The target was transcription elongation factor GreA from the Parcubacteria group.

Target sequence: MDNNKFITPTGKQKLEEELEQLKNRRVEVAQKIKDAKELGDLSENAEYHAAKEEQGLVESRISHIESLLKSAIMVQPTGSKIRVSIGSKISAFTETGEIVSYEIVGINEAAPEKGKISAHSPIGNAFLGAKKGDVIEATAPAGKIKFTINEIH

Starting binder sequence: SFKRLKERKVKIIERFIEFAKRNGNKKLQKELEEVLSKAKNEAKNIKEINKLLEKAKNIIFIYFSPGDLIQFILKIIDE

All structures and outcomes described here were computed, and none rests on a binding measurement.

The first candidate, Ile73Val in the binder's fourth helix, left predicted affinity about the same as that of the starting design. Isoleucine only grazed the target's Leu57, and so did valine. The missing methyl group apparently had little to contribute, and the start remained the running best.

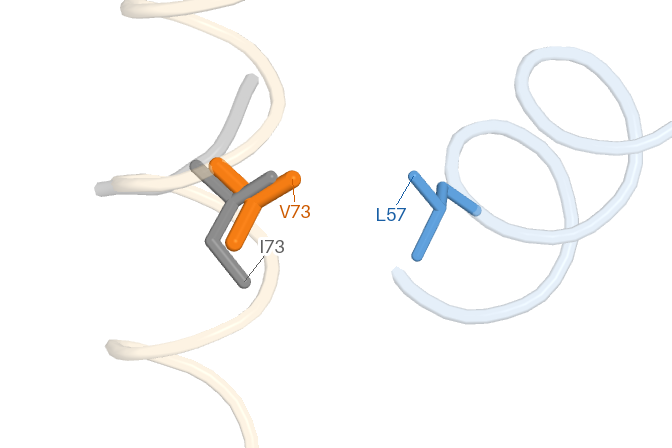
Ile73Val beside target Leu57, with the old side chain in gray, the new one in orange and the target in blue. The close-ups each come from a single predicted structure, whose polar contacts are dashed; some don't hold up in repeat predictions, and the text doesn't count them.

Lys26Ile, in the second helix, also made no appreciable difference to predicted affinity. Lysine had rested against target Glu98 and formed a salt bridge with it. Isoleucine kept the packing without the charge, which suggested that this ion pair was dispensable. The substitution was not kept.

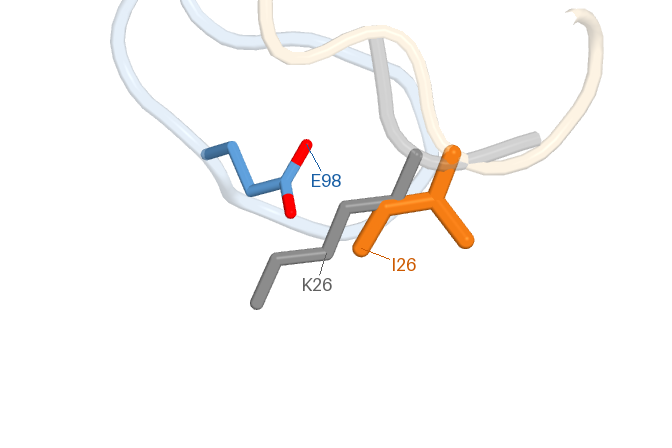
Lys26Ile next to target Glu98.

With Ile62Leu, in the third helix, the design was expected to bind about as well as the running best. Leucine gave up isoleucine's contact with target Pro122 but still sat against Ile123, Ala138, Ala140 and Ile145, and the main-chain hydrogen bond to Ile123 survived. This nonpolar patch seemed to accept either isomer, and isoleucine stayed.

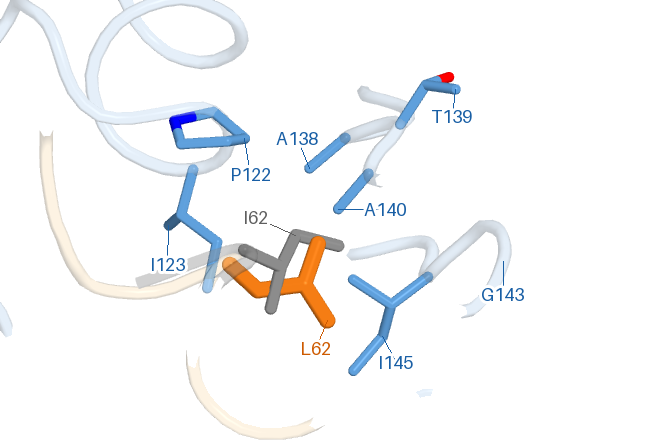
Ile62Leu among target Pro122, Ile123, Ala138, Ala140 and Ile145.

Tyr63Val + Asp78Glu, in the third and fourth helices, left predicted affinity essentially unchanged and was set aside. Valine lay against target Ile123 as tyrosine had. The longer glutamate made a salt bridge with target Arg25, which aspartate had scarcely reached, and binder Leu74 gained contact with target Arg61. Either these gains counted for little or the substitutions offset each other.

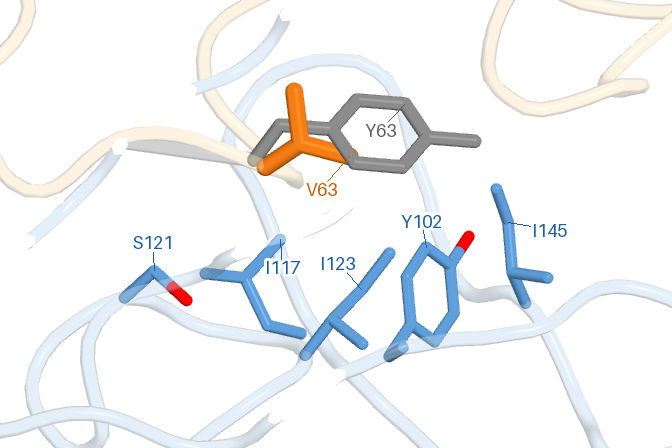
Tyr63Val with target Tyr102, Ile117 and Ile123.

Predicted affinity decreased with Leu74Ala, in the fourth helix, and the candidate was dropped. Leucine had nestled against target Arg25, Leu57 and Val58, with a backbone hydrogen bond to Arg25, whereas alanine held no lasting contact. A new hydrogen bond from binder Gln71 to target Arg61 did not compensate. A methyl group was probably too small to cover this nonpolar part of the target's helices.

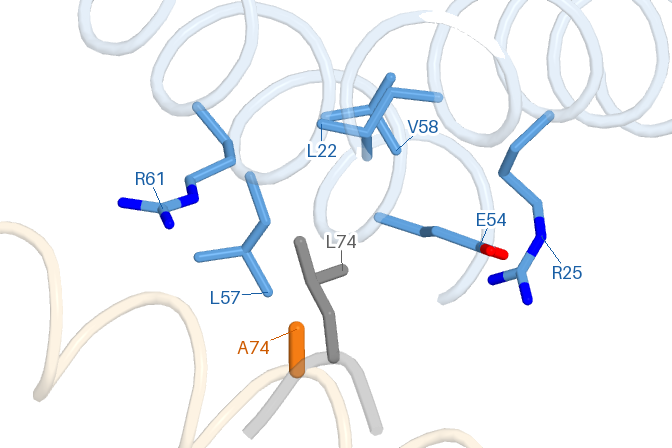
Leu74Ala facing target Arg25, Leu57, Val58 and Arg61.

Asn25Leu, in the loop after the first helix, had no clear effect on predicted affinity. A glancing contact with target Ile145 gave way to an equally faint one with Tyr102, while binder Ile62 lost its packing against target Ile123. Leucine found no firm nonpolar partner in this setting, and the running best was unchanged.

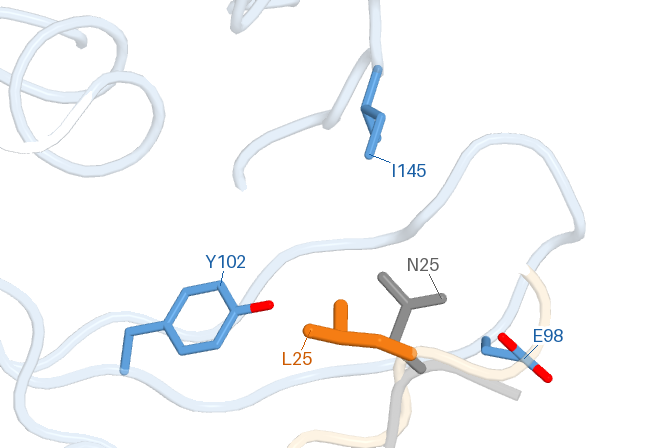
Asn25Leu near target Glu98, Tyr102 and Ile145.

The Ile73Tyr candidate was expected to be neither a stronger nor a weaker binder, and it was not retained. Tyrosine reached farther from the fourth helix than isoleucine, turning a light touch on target Leu57 into real packing and hydrogen bonding to Glu53. Binder Asn58 and Ile59 also met target Pro141 and Ala142, respectively. The contacts did not explain why this brought no benefit.

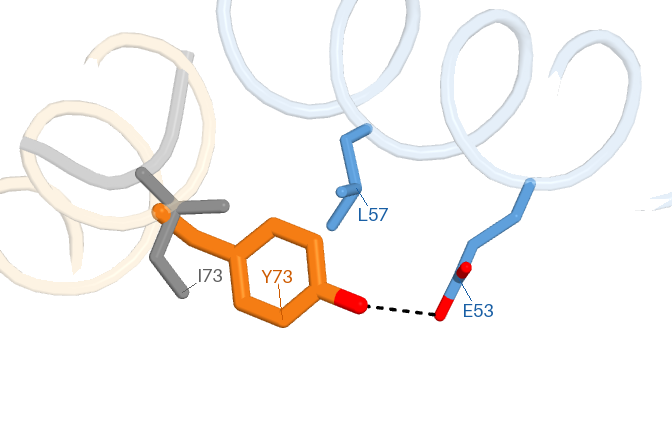
Ile73Tyr alongside target Glu53 and Leu57.

Predicted affinity held steady with Ile62Val, so the running best again stood. The shorter side chain no longer reached target Ala138, but it kept Pro122, Ile123, Ala140 and Ile145, along with the main-chain bond to Ile123. Binder Asn58 picked up target Pro141. Together with the leucine result, this suggested that the patch tolerated modest changes in aliphatic size and shape.

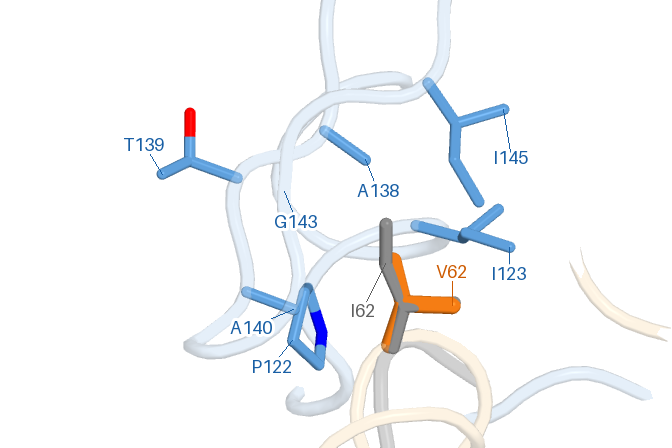
Ile62Val surrounded by target Pro122, Ile123, Ala138, Ala140 and Ile145.

Ile70Trp, in the fourth helix, was expected to give a weaker binder and was rejected. Isoleucine had leaned on target Leu57, and tryptophan spread onto Val58 and Arg61 as well. However, binder Gly67 lost its backbone hydrogen bond to target Arg61, and binder Ser65 and Lys26 stopped packing against target His120 and Glu98, respectively. The bulky indole may have won its contacts by shifting the binder away from others.

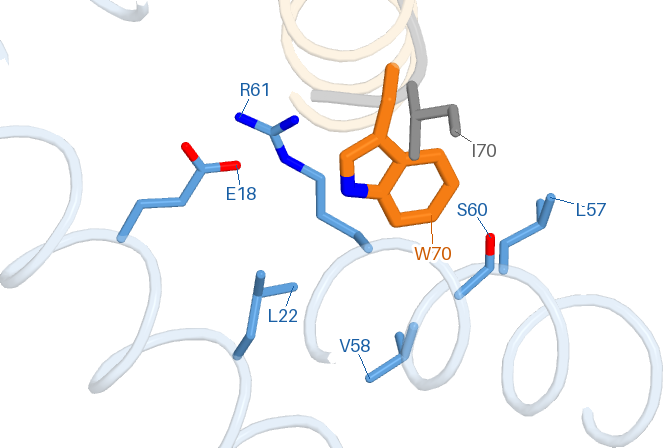
Ile70Trp against target Leu57, Val58 and Arg61.

At the binder's amino terminus, Ser1Asp left predicted affinity where it was and was not adopted. Serine had skimmed target Ala46 and Glu47, and aspartate skimmed only Ala46. A chain end so loosely engaged probably had little influence, even with an added negative charge.

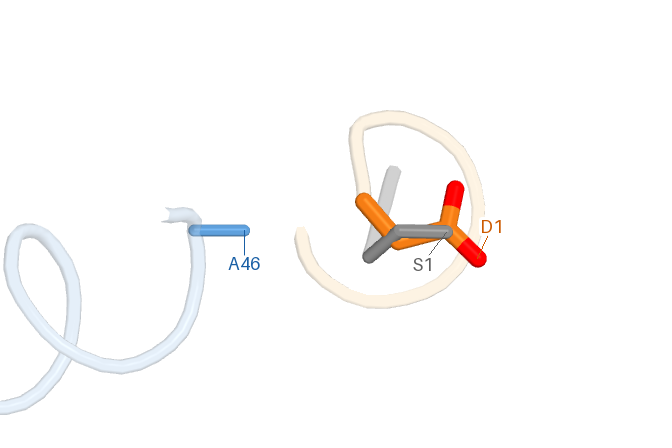
Ser1Asp near target Ala46.

Phe64Thr + Leu74Lys sharply decreased predicted affinity and was discarded. Binder Phe64, in the loop before the fourth helix, had covered target Pro112, and binder Leu74 had rested on target Arg25, Leu57 and Val58. The variant could not be placed reliably, so its contacts were unknown. Removing an aromatic ring and putting a positive charge on a nonpolar patch beside arginine were both plausible causes, but their shares could not be separated.

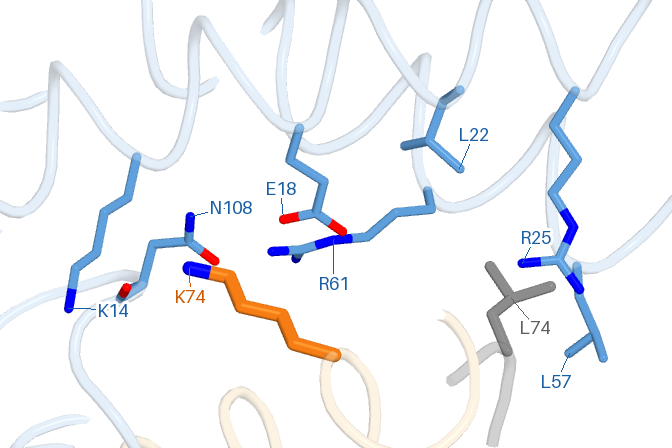
Leu74Lys, with the variant superimposed on the earlier design's pose, near target Arg25, Leu57 and Arg61.

Asn23Leu, at the end of the first helix, greatly increased predicted affinity. Asparagine had only brushed target Val100, Tyr102, Pro112 and Ile117. Leucine settled against Tyr102, Pro112 and Ile117 and made a backbone hydrogen bond with Tyr102. Nearby, binder Tyr63 gained a hydrogen bond to target Tyr102 and packing with Ile117, while binder Asn58 met target Pro141. A hydrocarbon side chain likely suited this largely nonpolar site better than an amide, which is costly to remove from water. This candidate became the running best.

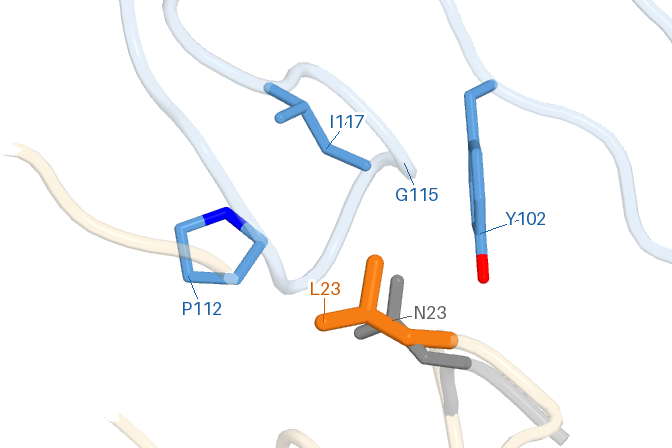
Asn23Leu with target Tyr102, Pro112, Gly115 and Ile117.

On this new background, Ile62Leu again produced no real change in predicted affinity. Both isomers contacted target Ile123, Ala138, Ala140 and Ile145 and made the same main-chain hydrogen bond to Ile123. The site's tolerance seemed to persist, and the binder kept Ile62.

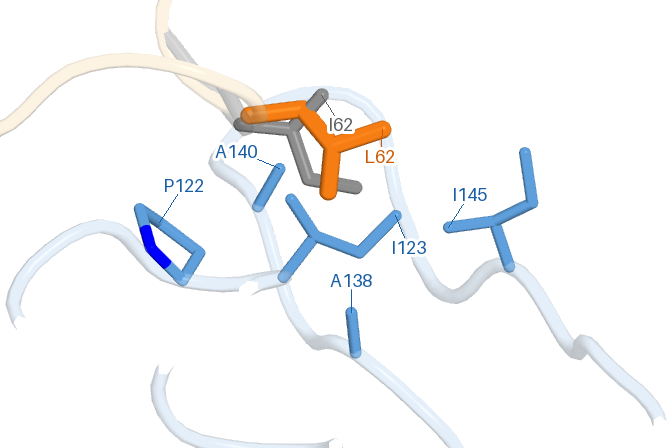
Ile62Leu beside target Ile123, Ala138, Ala140 and Ile145.

Leu5Tyr + Asn25Leu was expected to make a stronger binder, and both substitutions joined Asn23Leu in the running best. In the first helix, binder Leu5 had reached only target Ala46. Tyrosine extended along that target helix to His49, Ala50 and Glu53 and hydrogen bonded to the glutamate. Binder Leu25 replaced asparagine's faint contact with target Ile145 by packing against Thr94 and Phe147. Binder Leu74 also gained target Arg61, although binder Tyr63 lost its hold on target Tyr102. The earlier neutral result for Asn25Leu pointed toward the tyrosine, but the loop leucine now sat differently, so neither could take sole credit.

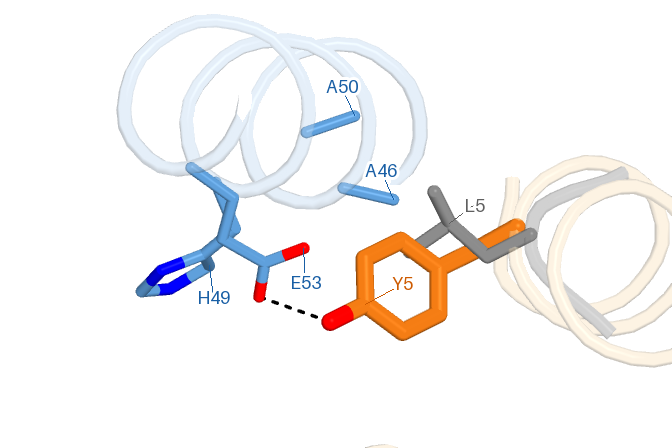
Leu5Tyr along target Ala46, His49, Ala50 and Glu53.

A large decrease in predicted affinity followed Tyr63His + Ser65Arg, at the end of the third helix and in the adjoining loop. Tyrosine had lain against target Ile123 and serine against target His120, but the variant yielded no trustworthy binding arrangement. Arginine may have been too long for serine's space, or histidine too polar for its surroundings. Neither substitution was carried forward.

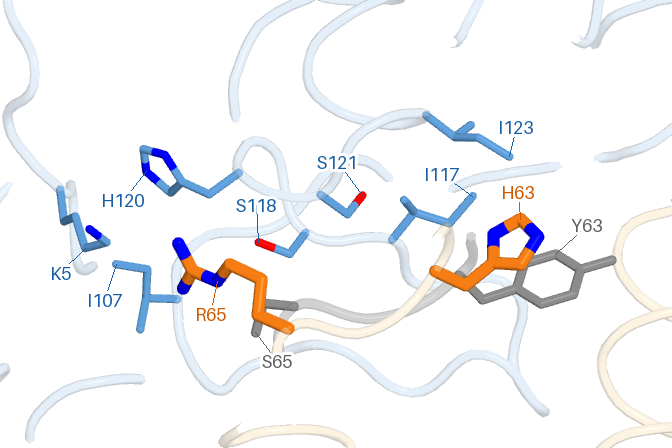
Tyr63His + Ser65Arg near target Ile117, His120, Ser121 and Ile123.

The Leu74Asp candidate was expected to be a much weaker binder and went no further. Leucine's contacts with target Arg25, Leu57, Val58 and Arg61 vanished, and aspartate formed no stable replacement despite the neighboring arginines. Binder Gln71 gained a hydrogen bond to target Arg61, but binder Tyr5 came away from target Ala50 and Glu53. As with alanine, lost hydrophobic coverage was the likely cause, perhaps compounded here by the cost of burying a charge.

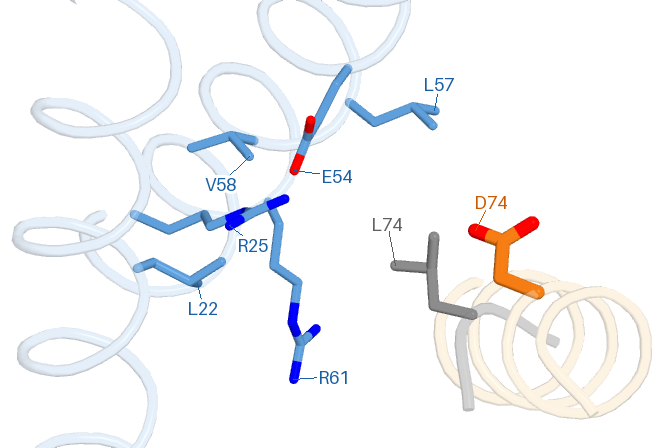
Leu74Asp opposite target Arg25, Leu57, Val58 and Arg61.

Tyr63Val, this time on its own, increased predicted affinity and entered the running best. Tyrosine had packed against target Ile123, whereas valine met target Pro112. Binder Ile46 and Ile62 gained contact with target Ala46 and Pro122, respectively, and binder Asn50 hydrogen bonded to target Glu53, while binder Asn58 left target Pro141. The smaller side chain may have let the third helix seat more closely. Any such advantage appeared to depend on context, since the same substitution had been neutral when paired with Asp78Glu in the starting design.

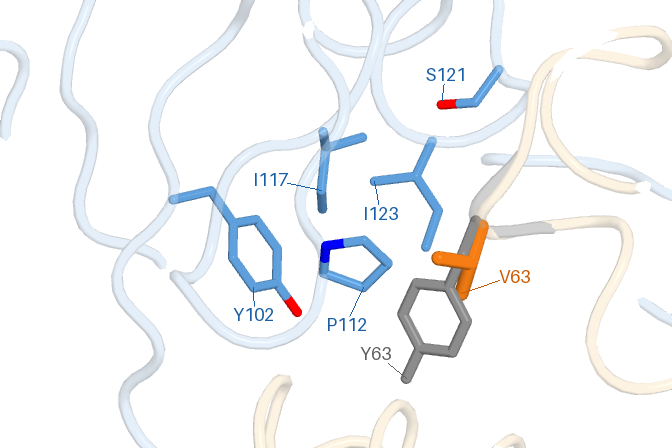
Tyr63Val amid target Tyr102, Pro112, Ile117 and Ile123.

With Leu23Phe + Phe72Asp, in the first and fourth helices, predicted affinity decreased steeply, and the running best stood. Phenylalanine at position 23 kept leucine's contacts and added target Gly115 and Lys116. Aspartate at position 72 made no persistent contact where the ring had covered target Ala110 and Pro112. Binder Ser65 lost target His120, and binder Gln71 lost target Arg61 and Asn108, although binder Arg22 and Ile77 gained target Pro112 and Glu54, respectively. Trading a nonpolar contact for a charge was a plausible cause, but crowding at position 23 could not be excluded.

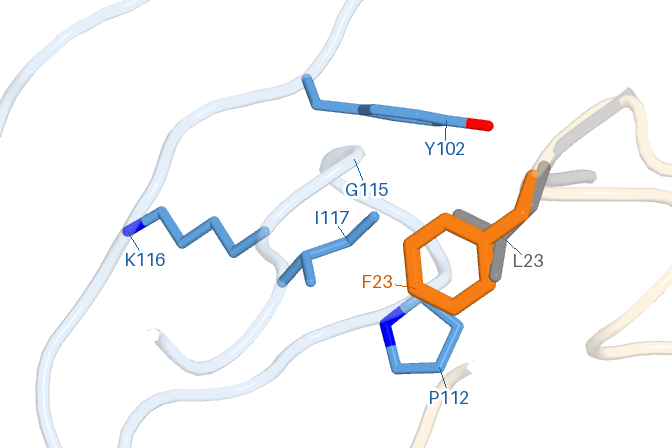
Leu23Phe with target Tyr102, Pro112, Gly115, Lys116 and Ile117.

The best design overall carried Leu5Tyr + Asn23Leu + Asn25Leu + Tyr63Val. It was expected to be a much stronger binder than the start, and its interface was modelled with confidence.

Final binder sequence: SFKRYKERKVKIIERFIEFAKRLGLKKLQKELEEVLSKAKNEAKNIKEINKLLEKAKNIIFIVFSPGDLIQFILKIIDE

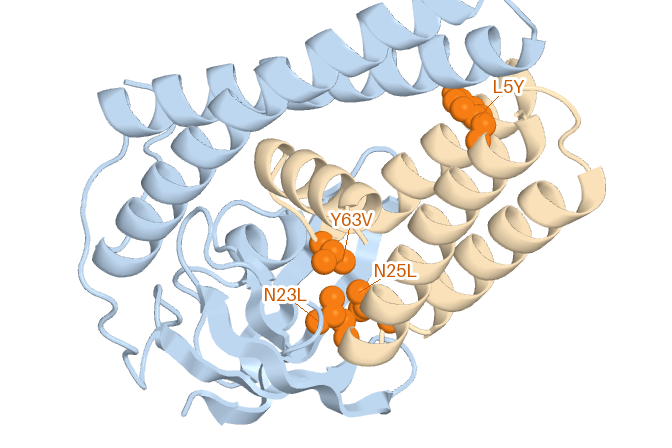
The whole final complex, with the target in pale blue, the binder in pale orange and the side chains that differ from the start as orange spheres.

Taken together, the predictions favored suitably sized hydrophobic side chains on the target's nonpolar patches. The clearest cases were binder Leu23, against target Tyr102, Pro112 and Ile117, and binder Leu74, against target Arg25, Leu57, Val58 and Arg61. Binder position 62 accepted isoleucine, leucine or valine, each keeping the main-chain bond to target Ile123. Binder Tyr5, by target His49 and Glu53, and binder Leu25, by target Phe147, were favored as a pair, and valine was preferred at position 63 once these and Leu23 were present. Binder Phe64 and Phe72 on target Pro112, and the small binder Ser65 on target His120, looked worth preserving, though each was changed only alongside another residue.

The predictions disfavored alanine or aspartate at binder position 74, tryptophan at 70, and the paired substitutions that put a charge at 65, 72 or 74. Changes at positions 1, 26 and 73 made little difference, and added contacts alone were no assurance of higher predicted affinity.